# Fitting a nanobody to an Aeromonas HNH endonuclease

A surface that mixes oily side chains with charged ones poses an awkward chemical problem. A binder must shield the first kind from water while leaving the second with water or a polar partner. This site on an HNH endonuclease from Aeromonas was such a surface, spread over helices and loops, and the binder was a 124-residue nanobody. All structures and binding outcomes here came from computer prediction, with nothing measured at the bench.

Target sequence: MGKIAKQRHQAAVRQSFHCFYCGLPMWEASPAALMHQYRLTPAEARMLQCTGEHLQPRSNGGSNQPANIVAACRHCNDTRHKTPKVLSPEQYQKKVRARVGKV

Starting nanobody: QVQLQESGGGLVQTGGSLRLSCKASGRTSGIKDVAWSRQAPGKQREFVASIIIAFDYTYYSGSVKGRFTVSRDNAKETVYLQMNDLKPEDSAVYYCAAERRMEPRGSLGNVDYWGRGTQVTVSS

Predicted structure:
């Protein structure tokens, strides 16, 4: 297991394997258990794959220190990076967590 | 606490359409899954459709797939059930349910909050 994969795993453990942004459950090695538990399609399960996310990006001086690494699902990671103006992790978390409760 | 209020029920002829609304109020932040269920007199409550809020992933029971559509309007804190091509067998009280945890698709398992229901009656 590489150093980055180990740090992602440690972040996922701290987060009880729930996405930093949306709070949905995630999988790391195999989607099989999650697919069975939640009756997901392969396409849906793929979007819940656990990824590592830097709070401060490496391009802006961020490190691989544990305090700078969180675990996020593929969907949230991809979606945050595809917007015309990329929101910070904190801004994006706030936006995602407000989806049911408000605007 | 979260309060759910359904509306939009009524009497409609076979083949007609209705749109139900489930308006959520209170501490709604953190709701992960909203589901629609229904119960006809003398029958068990059954799953109809659901939406995973973060991704807008929908799931439908076999009896309604292709005829019903779930959608949401985050600005109005409302989830909708568009019901097309209605049949007498669709007559029931329709309930919305909200859950702070993801549930297995097609399940009415561990529901955190229930609405009071809205009656849908489909005449022949």
């Amino acid at each position: 297991m590489g150093k980055i994969a180990k740090q992602r795993h440690q972040a996922a453990v701290r987060q009880s394997f729930h996405c930093f942004y949306c709070g949905l459950p995630m999988w790391e090695a195999s989607p099989a258990a999650l697919m069975h538990q939640y009756r997901l399609t392969p396409a849906e399960a793929r979007m819940l794959q656990c990824t590592g996310e830097h709070l401060q990006p490496r391009s802006n001086g961020g490190s691989n220190q544990p305090a700078n690494i969180v675990a996020a699902c593929r969907h949230c990671n991809d979606t945050r990076h595809k917007t015309p103006k990329v929101l910070s992790p904190e801004q994006y978390q706030k936006k995602v967590r407000a989806r049911v409760g408000k605007v | 606490q979260v309060q759910l209020q359904e509306s939009g029920g009524g009497l409609v002829q076979t083949g007609g359409s209705l749109r139900l609304s489930c308006k959520a109020s209170g501490r709604t932040s953190g709701i992960k899954d909203v589901a629609w269920s229904r119960q006809a007199p003398g029958k068990q409550r059954e799953f109809v459709a659901s939406i995973i809020i973060a991704f807008d992933y929908t799931y439908y029971s076999g009896s309604v797939k292709g005829r019903f559509t779930v959608s949401r309007d985050n600005a109005k804190e409302t989830v909708y059930l568009q019901m097309n091509d209605l049949k007498p067998e669709d007559s029931a009280v329709y309930y919305c349910a909200a859950e702070r945890r993801m549930e297995p698709r097609g399940s009415l398992g561990n529901v955190d909050y229930w609405g009071r229901g809205t009656q849908v009656t489909v005449s022949s």

Residues are numbered sequentially along each chain, not by an antibody scheme. At the start, the nanobody's CDR1 lay against the target's loop around V100, CDR2 reached L24, E44 and H75, and CDR3 covered the stretch from Q37 to L40. Each mutant was built on, and compared with, the best design so far, called the parent sequence. All substitutions are in the nanobody.

1. T28Y left predicted binding about the same. In CDR1, T28 had rested against the target's V100 and hydrogen-bonded to the backbone of G101. Tyrosine only grazed G101 and K102, and the nanobody's I31 lost touch with V100. Those contacts seemed dispensable in this setting, and the parent sequence stayed.

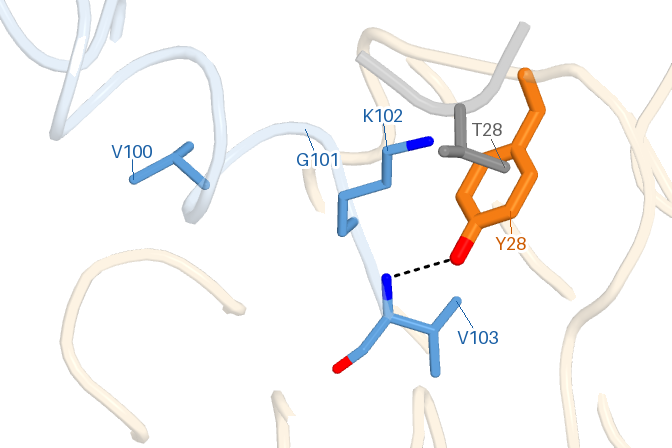
T28Y near target V100, G101, K102 and V103, with the old side chain gray, the new one orange and the target's residues blue. Only one of the repeated predictions is pictured each time, with dashes for its possible hydrogen bonds; the text goes by what most predictions agree on, which may be fewer bonds.

2. With T28K + M102W + E103M, predicted binding was much weaker. The mutant had no reliable placement on the target. In CDR3, M102 had nestled among the target's L24, P25, Y38, L40 and L48, while E103 only brushed Y38. Tryptophan may have been too bulky for that hydrophobic patch, but three simultaneous changes left the cause open.

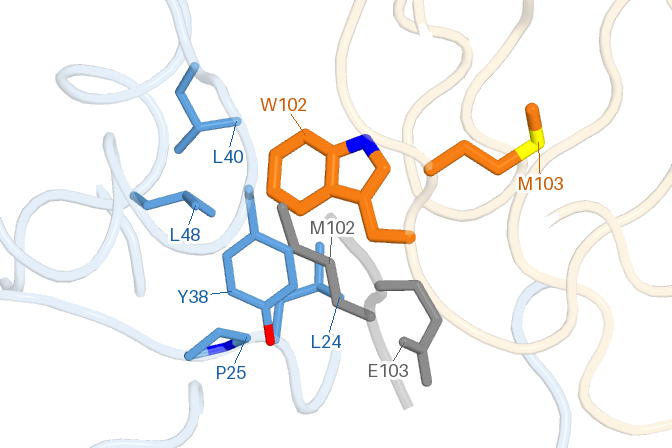
M102W and E103M with target L24, P25, Y38, L40 and L48.

3. V34M + P104S also made predicted binding much weaker, and no dependable complex emerged. V34 in CDR1 had made no steady target contact, whereas P104 in CDR3 had leaned on the target's Q37 and Y38. Serine may have loosened the loop, or methionine may have disturbed the nanobody's own packing.

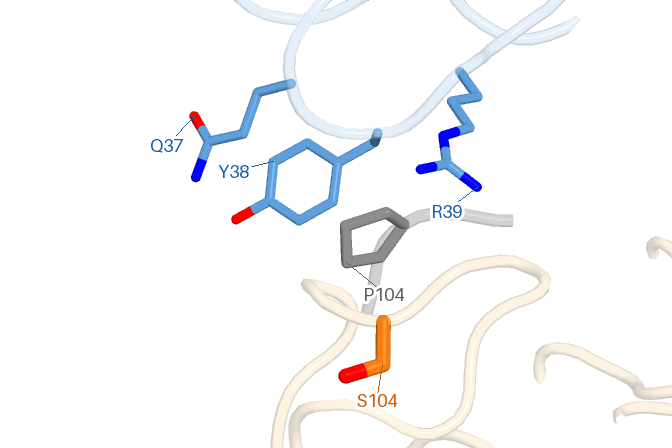
P104S laid onto the earlier design's pose, beside target Q37, Y38 and R39.

4. M102I alone weakened predicted binding sharply, leaving the nanobody's position uncertain. Isoleucine is hydrophobic too, but it is shorter and branches next to the backbone. The patch between the target's L24 and Y38 probably needed methionine's slim, flexible reach.

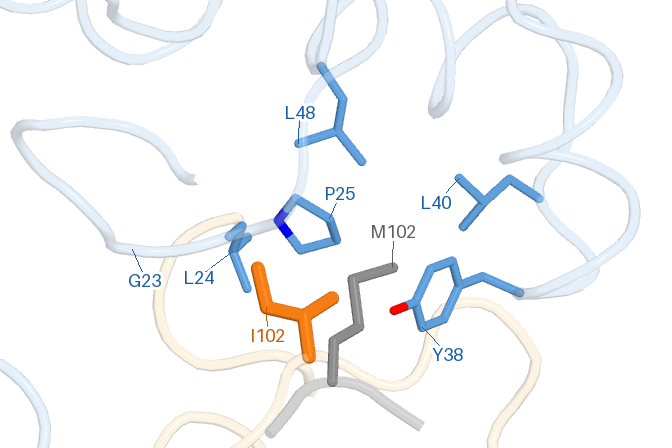
M102I laid onto the earlier design's pose, among target G23, L24, P25, Y38, L40 and L48.

5. T28V + S29T + F55L gave stronger predicted binding and became the parent sequence. V28 formed a backbone-to-backbone hydrogen bond with the target's K102, while T29, like the serine before it, skimmed R97. In CDR2, leucine kept phenylalanine's contacts with the target's L24 and H75 but gave up L48 and C73, and neighboring A54 gained contact with C22. The smaller side chain may have let CDR2 settle closer, though no substitution could be credited alone.

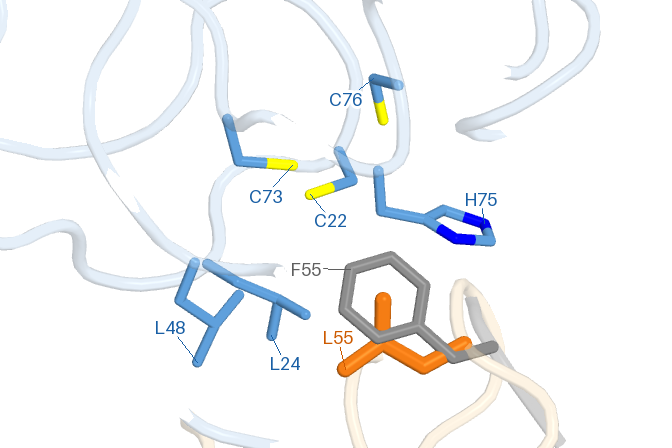
F55L with target C22, L24, L48, C73, H75 and C76.

6. Predicted binding was far weaker for V34W + Y57P + E103L. The nanobody shifted, and its M102 lost the target's L40. Y57 in CDR2 had lain against the target's E44 and M47, but proline reached only E44. W34 and L103 merely brushed V100 and Y38, respectively. Either tryptophan's bulk or proline's backbone constraint could have prompted the shift.

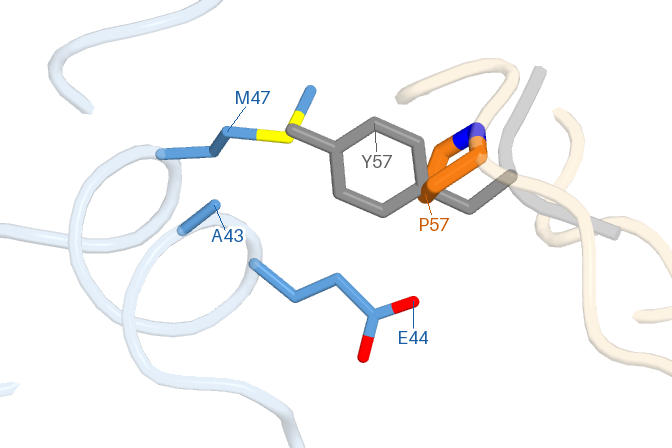
Y57P beside target A43, E44 and M47.

7. A54L + Y59M, both in CDR2, weakened predicted binding greatly. No trustworthy arrangement was found. A54 had sat against the target's C22, its backbone hydrogen-bonded to H75, while Y59 had no steady partner. Crowding by leucine was a plausible cause, but the pair was never separated.

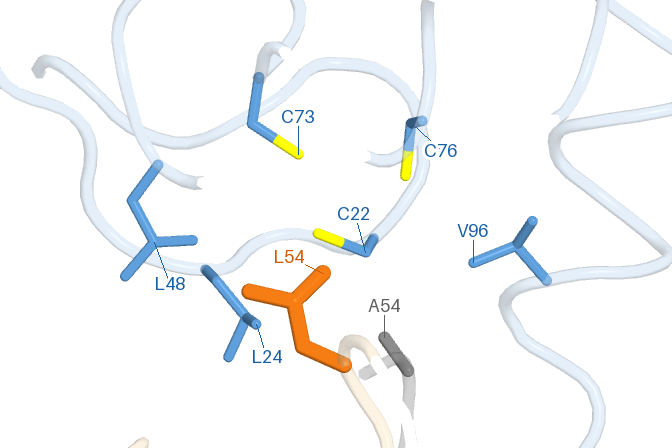
A54L laid onto the earlier design's pose, near target C22, L24, L48, C73, C76 and V96.

8. E103L + P104K strengthened predicted binding, and both were carried forward. L103 touched the target's Y38 as lightly as glutamate had. K104 kept proline's contacts with Y38 and R39 and added Q37, despite bringing a positive charge near R39. The nanobody's Y59 now met R39, and its R105 gained a hydrogen bond to that residue's backbone while losing L40. Lysine's long hydrocarbon stem may have suited this surface, although its share of the gain was not isolated.

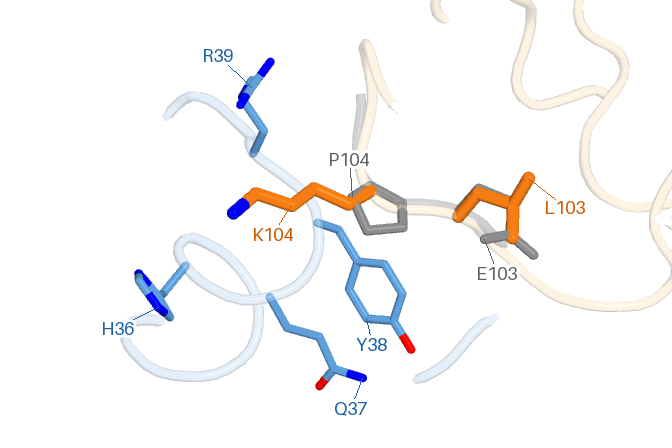
P104K and E103L with target H36, Q37, Y38 and R39.

9. After L103F, predicted binding was much weaker. Phenylalanine grazed the target's Y38 just as leucine had, yet the whole nanobody moved. Its framework residues N74 and E77 gained a contact with R99 and a salt bridge with K102, respectively, while I31 left V100 and E77 left R99. The local contacts did not explain the loss.

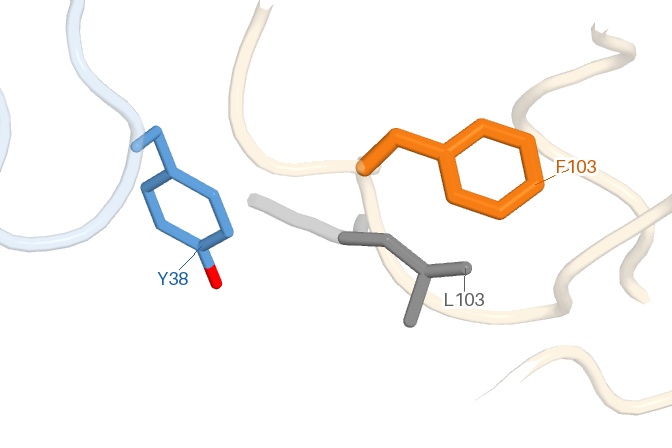
L103F next to target Y38.

10. I53V + M102V led to far weaker predicted binding. In CDR2, position 53 traded the target's A98 for R99 and V100. V102 kept L24 and Y38 but no longer reached P25, L40 or L48. This echoed M102I and suggested again that a short, branched side chain could not span the patch, though I53V may have contributed.

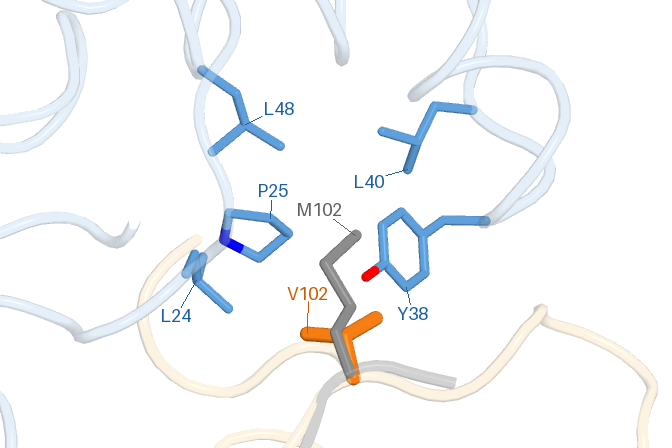
M102V among target L24, P25, Y38, L40 and L48.

11. For G30L + L103A, predicted binding was much weaker, with no convincing fit to the target. G30 in CDR1 had shared a backbone hydrogen bond with the target's A98, and L103 had only skimmed Y38. Glycine permits backbone shapes that leucine resists, which may have mattered, but trimming position 103 could also have altered CDR3.

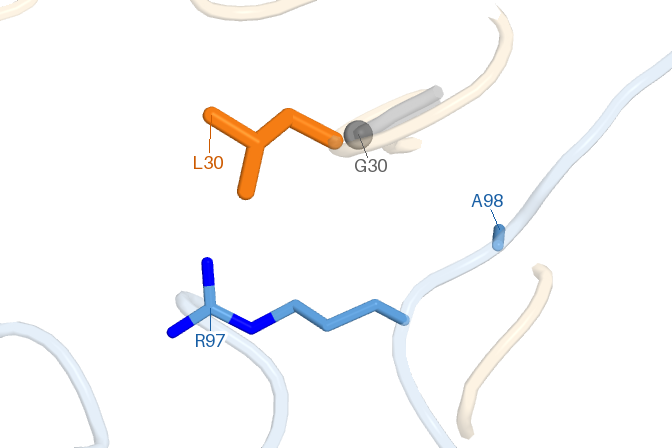
G30L laid onto the earlier design's pose, by target R97 and A98.

12. I31Y made predicted binding far weaker. Isoleucine had pressed against the target's V100 and shared a backbone hydrogen bond with A98. Tyrosine kept only a glancing touch on V100, and the nanobody shifted. New contacts with the target's R99 and M47 appeared, but Y59 lost R39 and E77 lost R99. The ring probably fitted poorly where the compact isoleucine had sat.

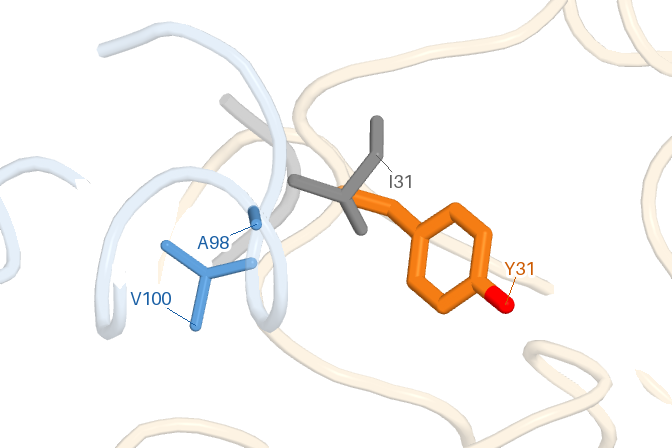
I31Y with target A98 and V100.

13. I31W likewise produced much weaker predicted binding, this time without a credible bound position. With two aromatic residues faring badly on their own, the space beside the target's V100 appeared to prefer a smaller, aliphatic side chain.

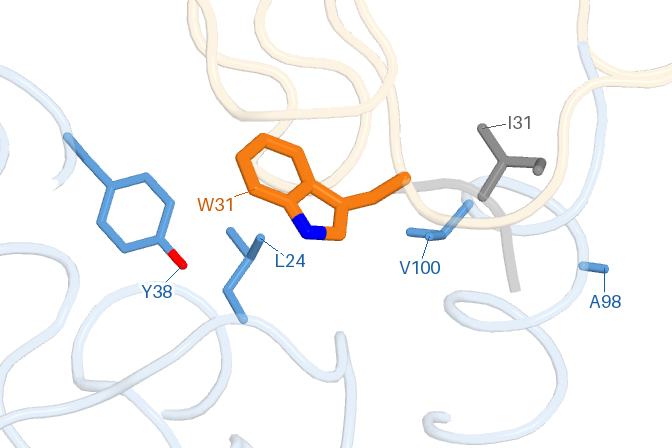
I31W with target L24, Y38, A98 and V100.

14. Y57L made predicted binding stronger and joined the parent sequence. Tyrosine had by then been touching only the target's E44, whereas leucine met both E44 and M47. The nanobody's L55 also gained M47, and its framework R72 hydrogen-bonded to the backbone of R99. The two leucines seemed to give the target's methionine a better hydrophobic cover.

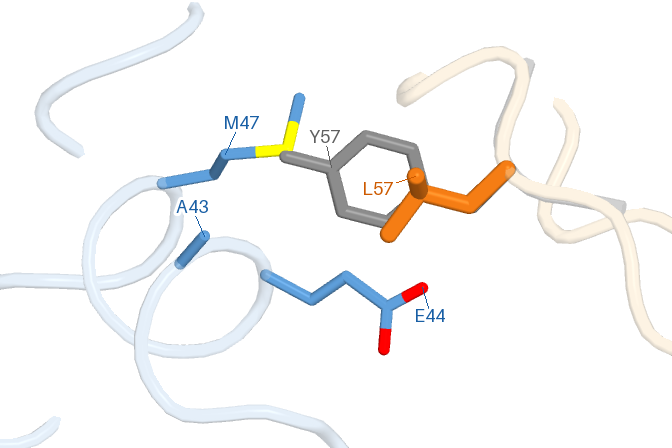
Y57L beside target A43, E44 and M47.

15. With Y59Q + K104N, predicted binding was greatly weakened. Y59 had touched the target's R39, and K104 had lain along Q37, Y38 and R39, but neither replacement held a steady contact. M102 lost L40, and R105 lost its backbone hydrogen bond with Y38. At the other end, I31 gained the target's V103, and the nanobody's R27 came near the like-charged K102. The two amides probably offered too little surface to hold the R39 side in place.

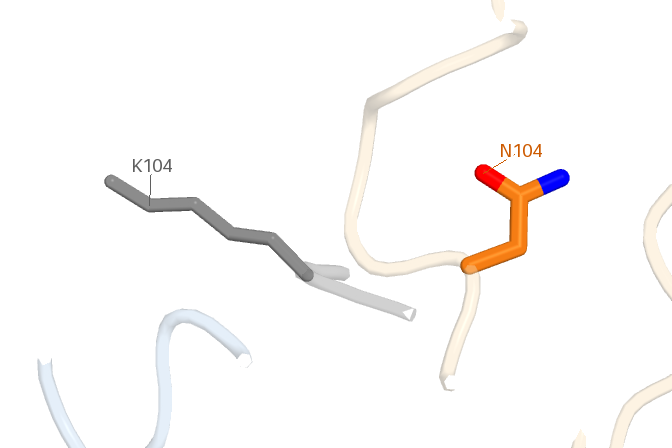
K104N, with the old binder laid onto the new pose and no target residue close enough to draw.

16. I53V + Y59R gave weaker predicted binding. Position 53 went from no steady contact to brushing the target's R99 and V100. R59 exchanged tyrosine's contact with R39 for a salt bridge to E44, while M102 lost L40 and K104 lost Q37. The new charge pair apparently did not repay the lost packing, though the two substitutions' effects could not be separated.

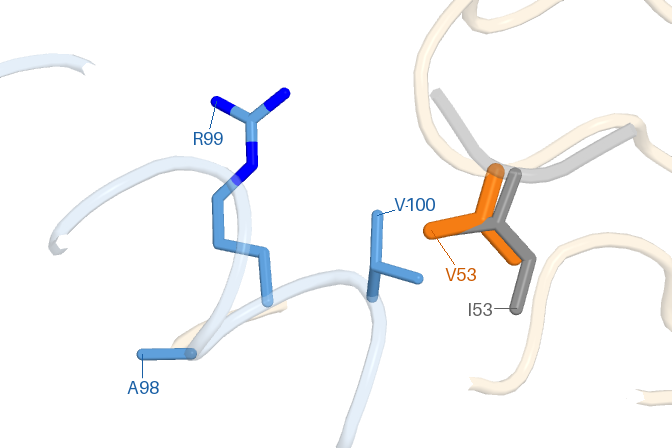
I53V near target A98, R99 and V100.

The best design overall was mutant 14, carrying T28V + S29T + F55L + Y57L + E103L + P104K. Its predicted binding was far stronger than the starting nanobody's, and its interface was modelled with confidence.

Final nanobody: QVQLQESGGGLVQTGGSLRLSCKASGRVTGIKDVAWSRQAPGKQREFVASIIIALDLTYYSGSVKGRFTVSRDNAKETVYLQMNDLKPEDSAVYYCAAERRMLKRGSLGNVDYWGRGTQVTVSS

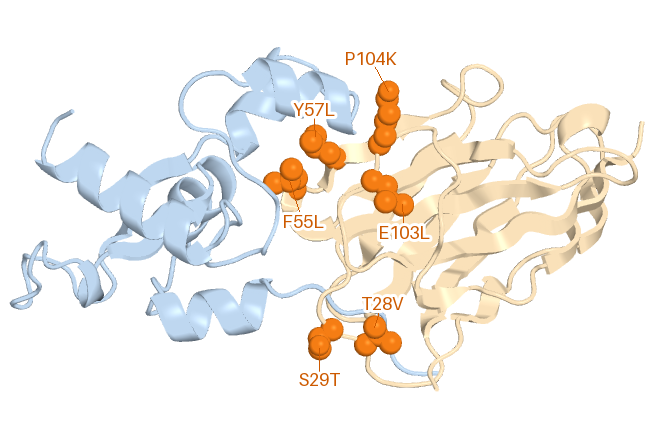
The whole final complex, with the target pale blue, the nanobody pale orange and side chains that differ from the start as orange spheres.

For this target, the predictions favored a hydrophobic center made of flexible, aliphatic side chains. The nanobody's M102 spanned the target's L24, P25, Y38, L40 and L48, while I52 and L55 also covered L24, and L55 and L57 shared M47. Small A54 fitted beside C22, and compact I31 beside V100.

Around that center, the predictions favored long side chains and backbone hydrogen bonds. The nanobody's Y59, K104 and R105 gathered around the target's R39, with R105 also bonding to the backbone of Y38 and forming a salt bridge with E44. On the far side, its A24, V28 and R72 bonded to the backbone of the target's R99 to V103 loop. The clearest things to avoid were aromatic rings at 31, phenylalanine at 103 and short, branched residues at 102. Less certainly, since they were tested only alongside other changes, the predictions also argued against enlarging G30, V34 or A54, replacing Y59, or putting a small polar residue at 104.